# A nanobody against a ribonuclease P protein

Target, the ribonuclease P protein component from Actinomycetota (possibly one domain of it): MTRANGVQVQSRDVQRVFDEGRPVHGRRVVVFLASGTGAAAFVAGRKVGNAVTRNRARRILRAAWLEVAPGIGNGHDAVLVAREAIRGAKTQDLVAEMTQLLRGEITHP

Starting binder, a 115-residue nanobody: EVQLVESGGGLVQAGESLRLSCAASGSDDEFFIMGWYRQPPGKQREGVAAIIFDVFTSYAESVKGRFAISKANAKNTVYLQMNSLRPEDTAVYYCKVVDLDSFYWGQGTQVTVSS

Predicted complex (target, then binder):
């Protein structure tokens, strides 16, 4: 797990986002948002698939988040959880989904 | 519907051990967080330990080295091994589980540690 500036995110930070944050439910992803400094973590559970499939899911989430996150600013920490439906999706599918899910958080056109 | 059954609480002397368990039933979904929280007398509920995605474990600083969290995936059951108990560990202990849809809390189990 990595902060936006490359600093390693600790498990305590992930737990805090789950404990204090609000879930935003999508078809392929759930985004948990809490107040923070721009850190993000990308996770995939067993229902997504085997290790190769989970690794791809995390990479897709990360790539899509990097495109979307500048629009919501540095005031949040996020944990992005892949759902089973992410299988077969491409990064741009997740960009579109995340943009729609987080439109109330976007601060700059 | 998800139901949580906590057990293992009780009254013990300082320095002794207890093992809490929390069994989750009523869902076929994966629980990606399973953890323990406690509410000491007159205080707010605080986090104790959690397992996140079978990858990360988290502990409150006050319990590190004394408490150990573990999980039995096949049983959807989380455990808290509490060693070297102290009077300040006295609290109602709650399990919390999280799936992609909701958070679920147990009813709580009392742990009382006498000096």
């Amino acid at each position: 797990m990595t902060r936006a500036n490359g600093v390693q995110v600790q498990s305590r930070d992930v737990q805090r986002v789950f404990d204090e944050g609000r879930p935003v439910h999508g078809r392929r992803v759930v985004v948990f948002l809490a107040s923070g400094t721009g850190a993000a973590a990308f996770v995939a559970g067993r229902k997504v698939g085997n290790a190769v499939t989970r690794n791809r899911a995390r990479r897709i989430l990360r790539a899509a988040w990097l495109e979307v996150a500048p629009g919501i600013g540095n005031g949040h920490d996020a944990v992005l959880v892949a759902r089973e439906a992410i299988r077969g999706a491409k990064t741009q599918d997740l960009v579109a989904e995340m943009t729609q899910l987080l439109r109330g958080e976007i601060t700059h056109p | 519907e998800v139901q949580l059954v906590e057990s293992g609480g009780g009254l013990v002397q300082a320095g002794e051990s207890l093992r809490l368990s929390c069994a989750a039933s009523g869902s076929d979904d994966e629980f990606f967080i399973m953890g323990w929280y406690r509410q000491p007398p007159g205080k707010q509920r605080e986090g104790v330990a959690a397992i996140i995605f079978d990858v990360f474990t988290s502990y409150a600083e006050s319990v590190k080295g004394r408490f150990a969290i573990s999980k039995a995936n096949a049983k959807n059951t989380v455990y808290l091994q509490m060693n070297s108990l102290r009077p300040e560990d006295t609290a109602v202990y709650y399990c919390k589980v999280v799936d992609l849809d909701s958070f679920y809390w147990g009813q709580g189990t009392q742990v009382t540690v006498s000096s």

The site spans a helical stretch of the target (S11, R12, V14, Q15, F18, D19), strand residues including V30, F32, V43 and V81, and a basic rim of R46, K47 and R83. All structures and binding effects here are computational predictions, with no experiment behind them.

Numbering runs sequentially along each chain, not by an antibody scheme. Every mutation is in the binder, and each round starts from the parent, the best design so far.

## CDR1 and CDR2 near target K47 and F18

Round 1 combines D29->Y and F53->L. D29 forms a salt bridge with target K47, and F53 rests on target F18, V43 and V81. The predicted hold on the target is looser. No reliable pose emerges, so the cost cannot yet be assigned to either mutation.

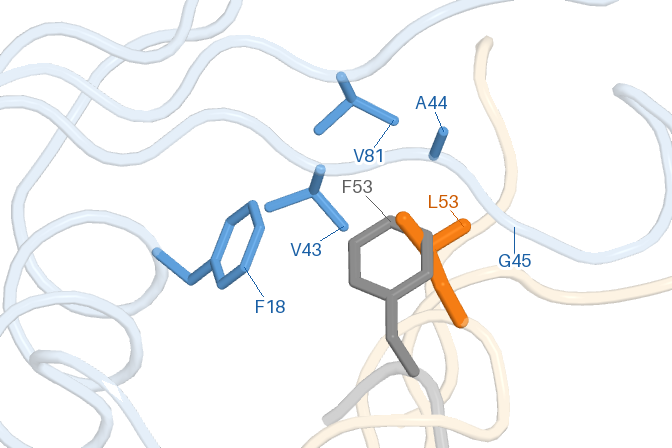
F53->L near target F18, V43 and V81, with the old side chain gray, the new one orange and target residues blue. Throughout, dashed lines are the polar contacts of just the one model drawn; a bond that most other predictions lack is treated as absent in the text.

Round 2 tries D29->W, F56->L and S58->Y. D29 pairs with target K47, F56 lies against target M1 and S11, and S58 hydrogen-bonds to target Q15. This binder underperforms the parent in prediction, and its placement is uncertain. Large rings replacing two small polar residues may be responsible, but neither is tested separately here.

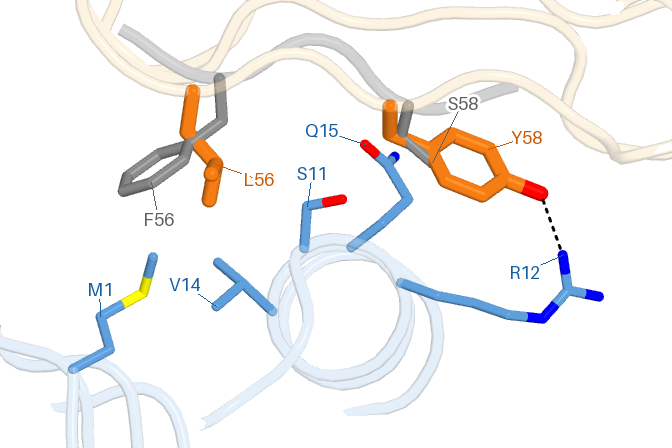
F56->L and S58->Y near target M1, S11, R12 and Q15.

Round 3 takes F53->L alone, replacing the ring that touches target F18, V43 and V81. The variant ties with the parent on predicted affinity and is not kept. L53 retains only target V43. Binder I33 picks up target Q15, while binder T57 loses its backbone hydrogen bond to target S11. The ring seems dispensable, which casts suspicion on D29->Y in round 1.

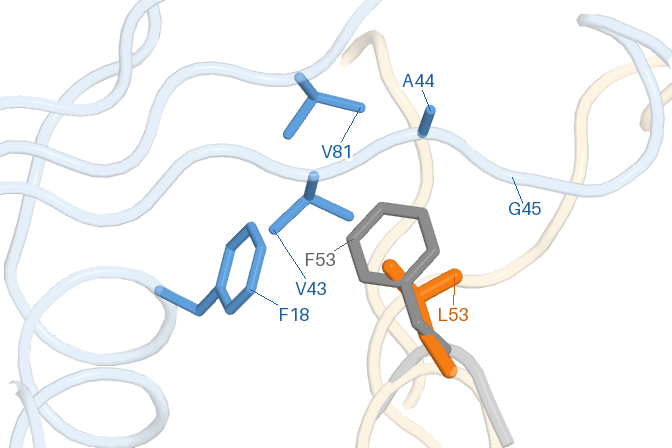
F53->L beside target F18, V43 and V81.

Round 4 introduces D29->E, lengthening the acid that pairs with target K47. Predicted affinity holds steady, and the parent stays. E29 only grazes K47, so a firm salt bridge seems unnecessary, at least while the residue remains acidic.

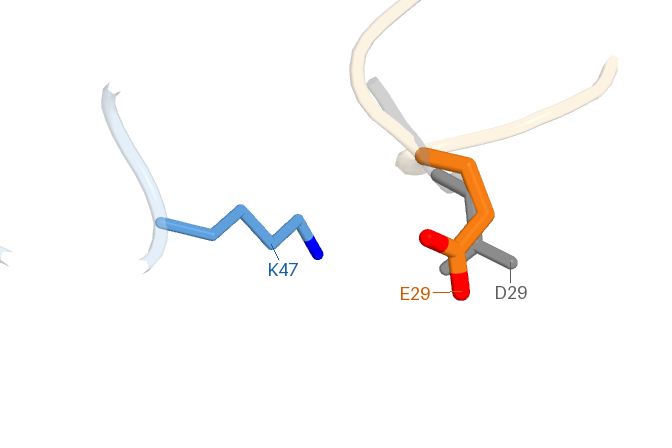
D29->E beside target K47.

Round 5 brings together F32->L, F53->L and F103->P. Binder F32 touches target F18 and F32, F53 touches target F18, V43 and V81, and F103 has no lasting contact. The modelled hold is tighter, and all three mutations enter the parent.

L32 keeps the old partners and adds target V81, L53 meets target M1, F18 and V43, and binder I33 gains target Q15. P103 remains out of contact. Two leucines may fit this hydrophobic surface better than two rigid rings, although an indirect effect of the proline cannot be excluded.

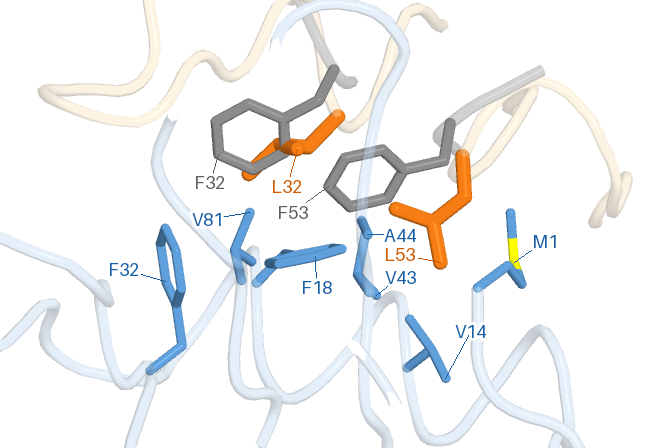
F32->L and F53->L among target M1, F18, F32, V43 and V81.

## The face around target F18 and its edges

Round 6 pairs L53->M with D101->N. L53 contacts target M1, F18 and V43, while D101 brushes target P23 and H25. The variant is predicted to underperform the parent and has no dependable pose. Either methionine's flexibility or the loss of a negative charge near a basic target could be at fault.

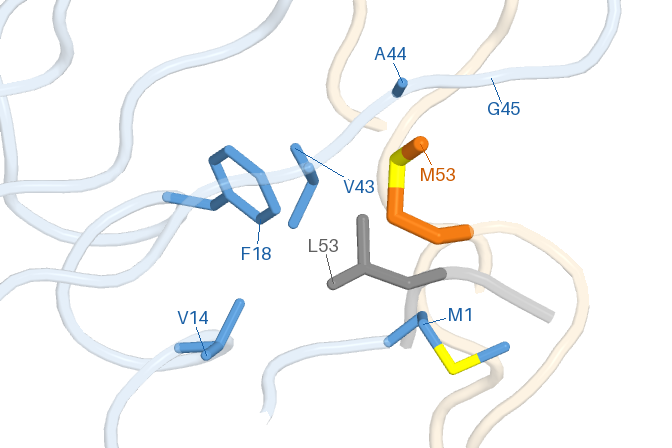
L53->M near target M1, F18 and V43.

Round 7 tests I52->S and V98->K. I52 sits against target V14, Q15 and F18, and V98 just reaches target D19. The variant loses heavily on predicted affinity, with no convincing placement. Lysine might have paired with D19, but the combination strips hydrophobic surface from around F18, a plausible cause of the loss.

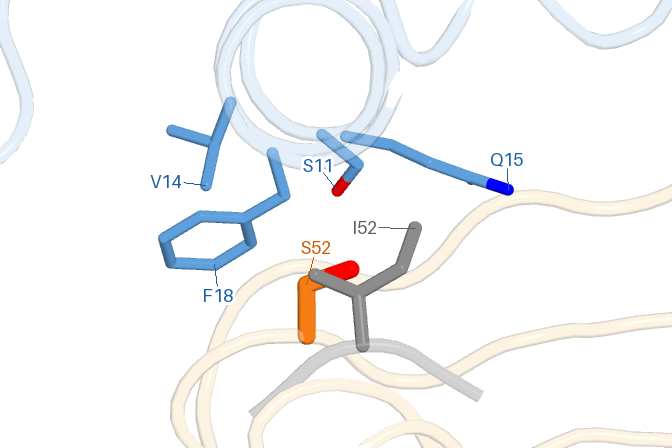
I52->S near target V14, Q15 and F18.

Round 8 makes D29->Y alone, in a parent where D29 only lightly touches target K47. Predicted affinity falls sharply, and the pose is unresolved. So slight a contact does not explain the result. Since glutamate is tolerated and every aromatic variant fares worse, the position may need negative charge or lack room for a ring.

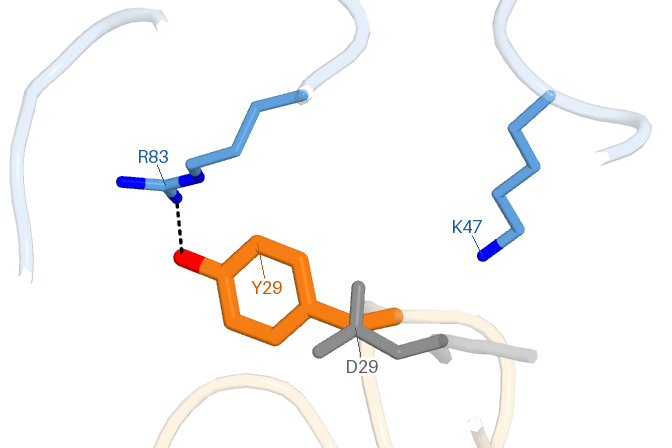
D29->Y near target K47 and R83.

Round 9 makes S58->N, changing the serine that hydrogen-bonds to target Q15. The predicted hold tightens, and this becomes the parent. N58 keeps the bond to Q15, adds one to target S11, and nestles against target S11 and R12. Its short amide, both donor and acceptor, appears well sized to bridge neighboring turns of the helix.

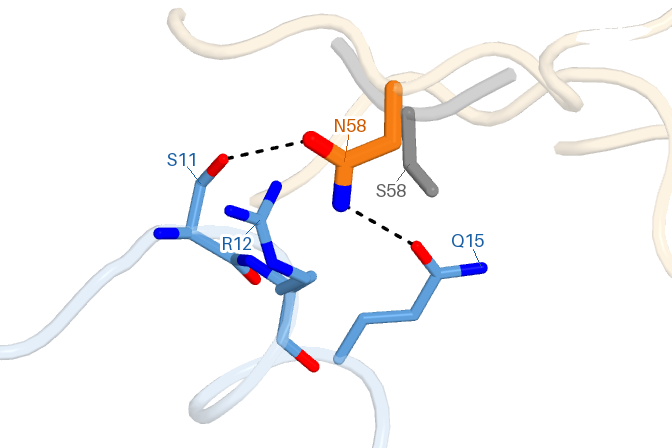
S58->N beside target S11, R12 and Q15.

Round 10 tries I33->W, where the isoleucine lies on target Q15 and F18. The binder is predicted to fall far short of the parent, and its position on the target is unclear. The indole is probably too large for the space against the helix.

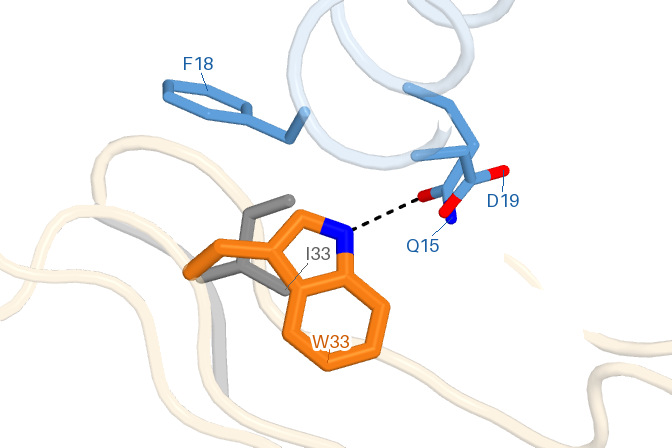
I33->W near target Q15, F18 and D19.

Round 11 combines L32->Q and I52->L. L32 touches target F18 and F32, and I52 touches target Q15 and F18. The variant loses badly on computed affinity and yields no trustworthy pose. A polar amide against aromatic rings is a likely liability, though the altered branching at position 52 may also matter.

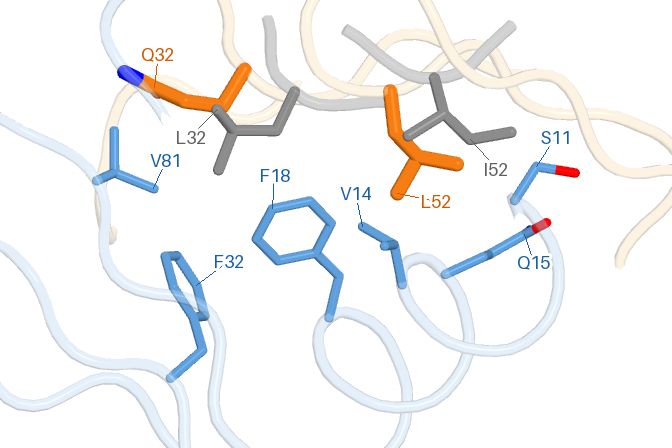
L32->Q and I52->L near target V14, Q15, F18 and F32.

Round 12 introduces L32->W at the same contact with target F18 and F32. Predicted affinity drops steeply, and the binding arrangement is uncertain. Leucine and phenylalanine both give defined complexes here, so tryptophan likely exceeds the available room.

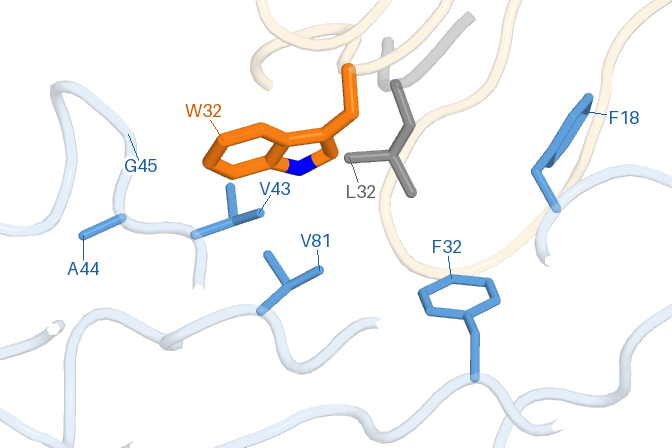
L32->W near target F18, F32, V43 and V81.

## CDR2 along target S11 to Q15

Round 13 tests F56->Y, N58->Y and D101->V. F56 leans on target S11, N58 bonds to target S11 and Q15 and touches R12, and D101 hydrogen-bonds to target H25. The modelled hold is far looser, without a settled pose. Losing the polar contacts of N58 and D101 could explain this, but the mutations cannot be separated.

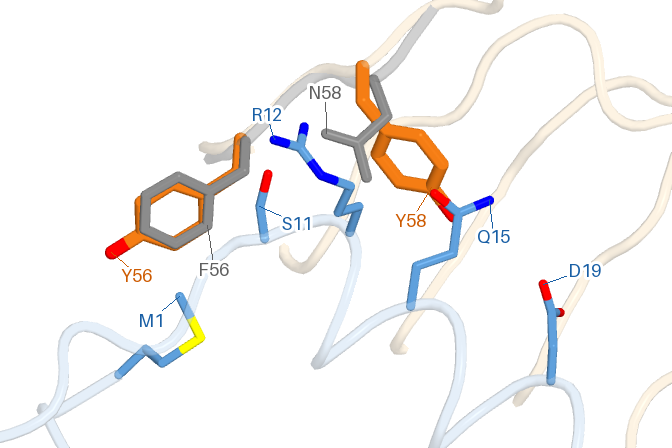
F56->Y and N58->Y, laid onto the parent's pose, near target M1, S11, R12 and Q15.

Round 14 pairs F56->V with N58->Q. F56 covers target S11, and N58 links target S11 and Q15. This binder greatly underperforms the parent in prediction and cannot be placed with confidence. Glutamine preserves the amide but may overshoot its partners, while valine offers less packing surface than the ring.

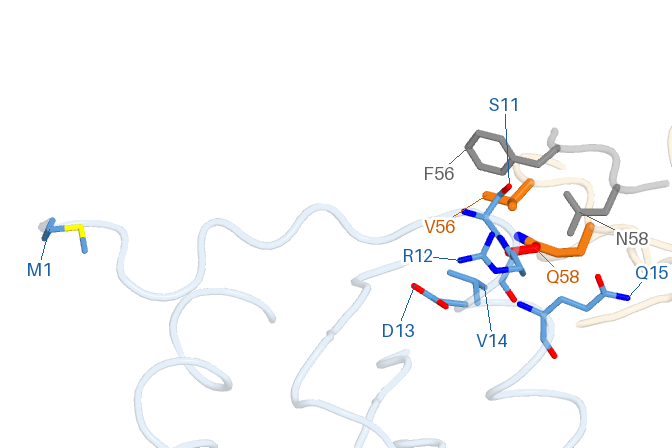
F56->V and N58->Q near target M1, S11, R12 and Q15.

Round 15 tries N58->L and D101->E, changing the residues that hydrogen-bond to target S11 and Q15 and to target H25, respectively. The variant loses by a wide margin on predicted affinity, with its pose again in doubt. Leucine is about asparagine's size but has no side-chain hydrogen bonds to offer. The longer acid may also contribute.

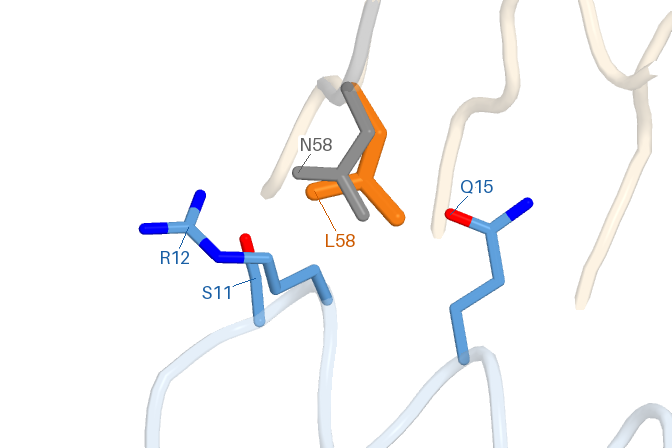
N58->L, laid onto the parent's pose, near target S11, R12 and Q15.

## CDR3 and the neighboring loops

Round 16 introduces V98->L, where valine makes only glancing contact with target F18 and D19. Predicted affinity rises sharply, and L98 is carried forward. It now presses on F18. Binder Y37 gains packing against target D19, while binder I33 loses target Q15. The extra carbon likely closes a gap that valine leaves open.

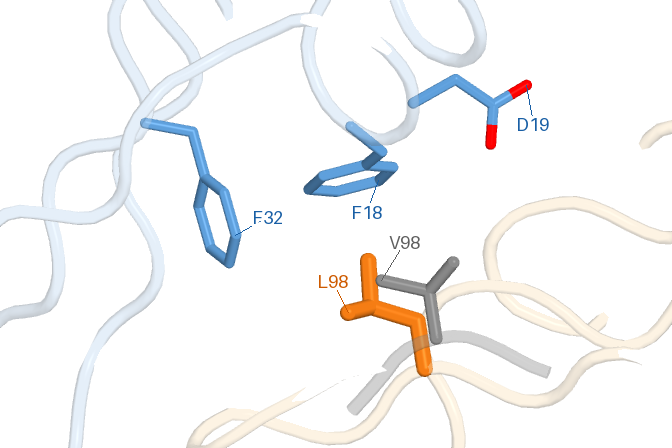
V98->L beside target F18, D19 and F32.

Round 17 restores two starting residues with L53->F and N58->S. L53 touches target F18 and V43, and N58 bonds to target Q15 and to both the side chain and backbone of target S11. The predicted hold is much looser.

F53 keeps the leucine's partners and adds target M1. S58 still touches S11 and bonds to Q15, but its hydrogen bonds to S11 are gone, and binder F56 loses S11 too. Binder E61 gains a salt bridge to target R12, and binder I33 regains Q15. The weakened grip on S11 is the likelier cause, given the near equivalence of F53 and L53 in round 3.

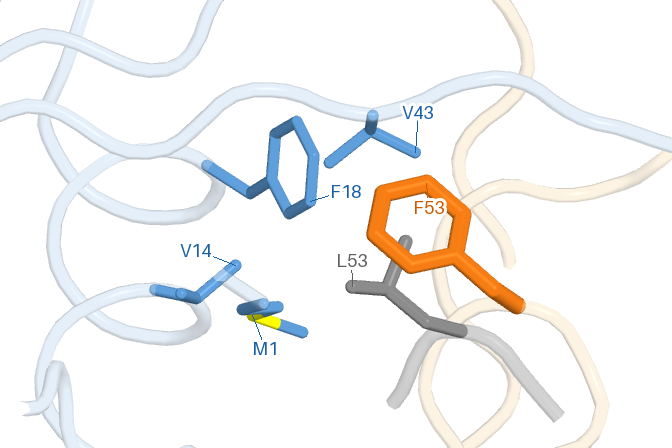
L53->F beside target M1, V14, F18 and V43.

Round 18 combines I33->L and L100->I. I33 touches target F18, while L100 rests on target V30 and V81 and makes a backbone hydrogen bond to target H25. The variant is predicted to outperform the parent and replaces it.

Both new side chains keep the old packing partners, though the H25 bond disappears. Elsewhere, binder D29 packs against target K47, binder I52 reaches target V14, and binder D101 forms a salt bridge with target R83. The changed branching may let the whole interface seat better, but neither mutation can take the credit alone.

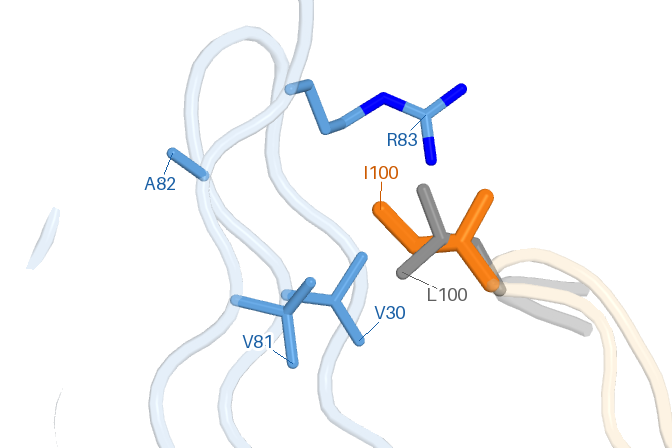
L100->I beside target V30, V81, A82 and R83.

Round 19 tests N58->S, Y59->H and L98->F. N58 bonds to target S11 and Q15, Y59 makes a backbone hydrogen bond to target R12, and L98 touches target F18 and F32. The variant loses heavily on predicted affinity, so the parent stands.

S58 again lacks the bonds to S11, and H59 has no stable contact. F98 keeps both aromatic partners, but binder L53 loses F18. Binder T57 gains a backbone bond to S11. The poorer anchoring of CDR2 echoes round 17, although the larger ring at 98 may also disturb the packing.

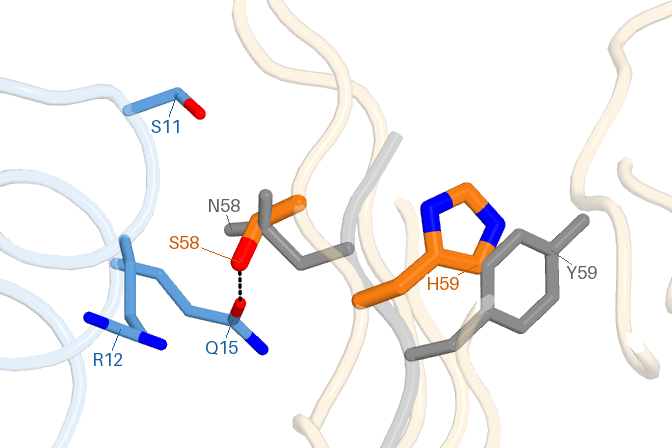
N58->S and Y59->H beside target S11, R12 and Q15.

## What this target wants

The best design comes from round 18 and carries F32->L, I33->L, F53->L, S58->N, V98->L, L100->I and F103->P. It is predicted to bind far better than the starting nanobody, with a confidently modelled interface.

Final sequence: EVQLVESGGGLVQAGESLRLSCAASGSDDEFLLMGWYRQPPGKQREGVAAIILDVFTNYAESVKGRFAISKANAKNTVYLQMNSLRPEDTAVYYCKVLDIDSPYWGQGTQVTVSS

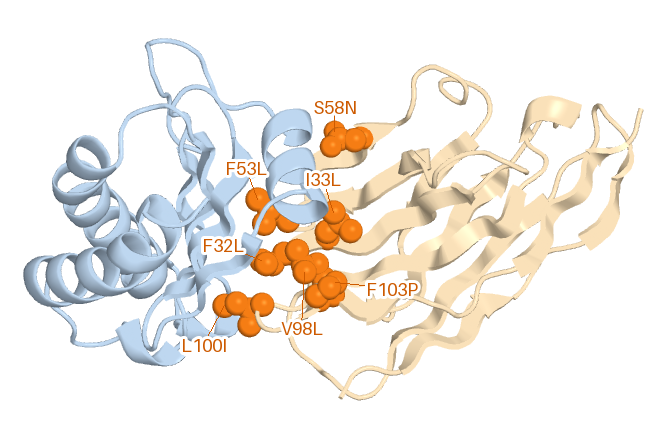
The whole final complex, with the target pale blue, the binder pale orange and side chains that differ from the start as orange spheres.

The predictions favor medium-sized aliphatic side chains around target F18. Binder L32, L33, I52, L53 and L98 all meet that ring, while binder I100 covers target V30 and V81. Leucine at 98 is the clearest single gain.

Along the helix, they favor asparagine at binder position 58, bonding to target S11 and Q15, with binder F56 packed alongside. Complementary charges surround this core: binder D29, E30 and D101 pair with target K47, R46 and R83, respectively, and binder K96, supported by Y37, engages target D19.

The predictions argue most directly against tryptophan at binder positions 32 and 33 and tyrosine at 29. Variants that put polar residues at 32, 52 or 98, or replace N58 or D101, also fare worse, though that evidence comes from combined mutations.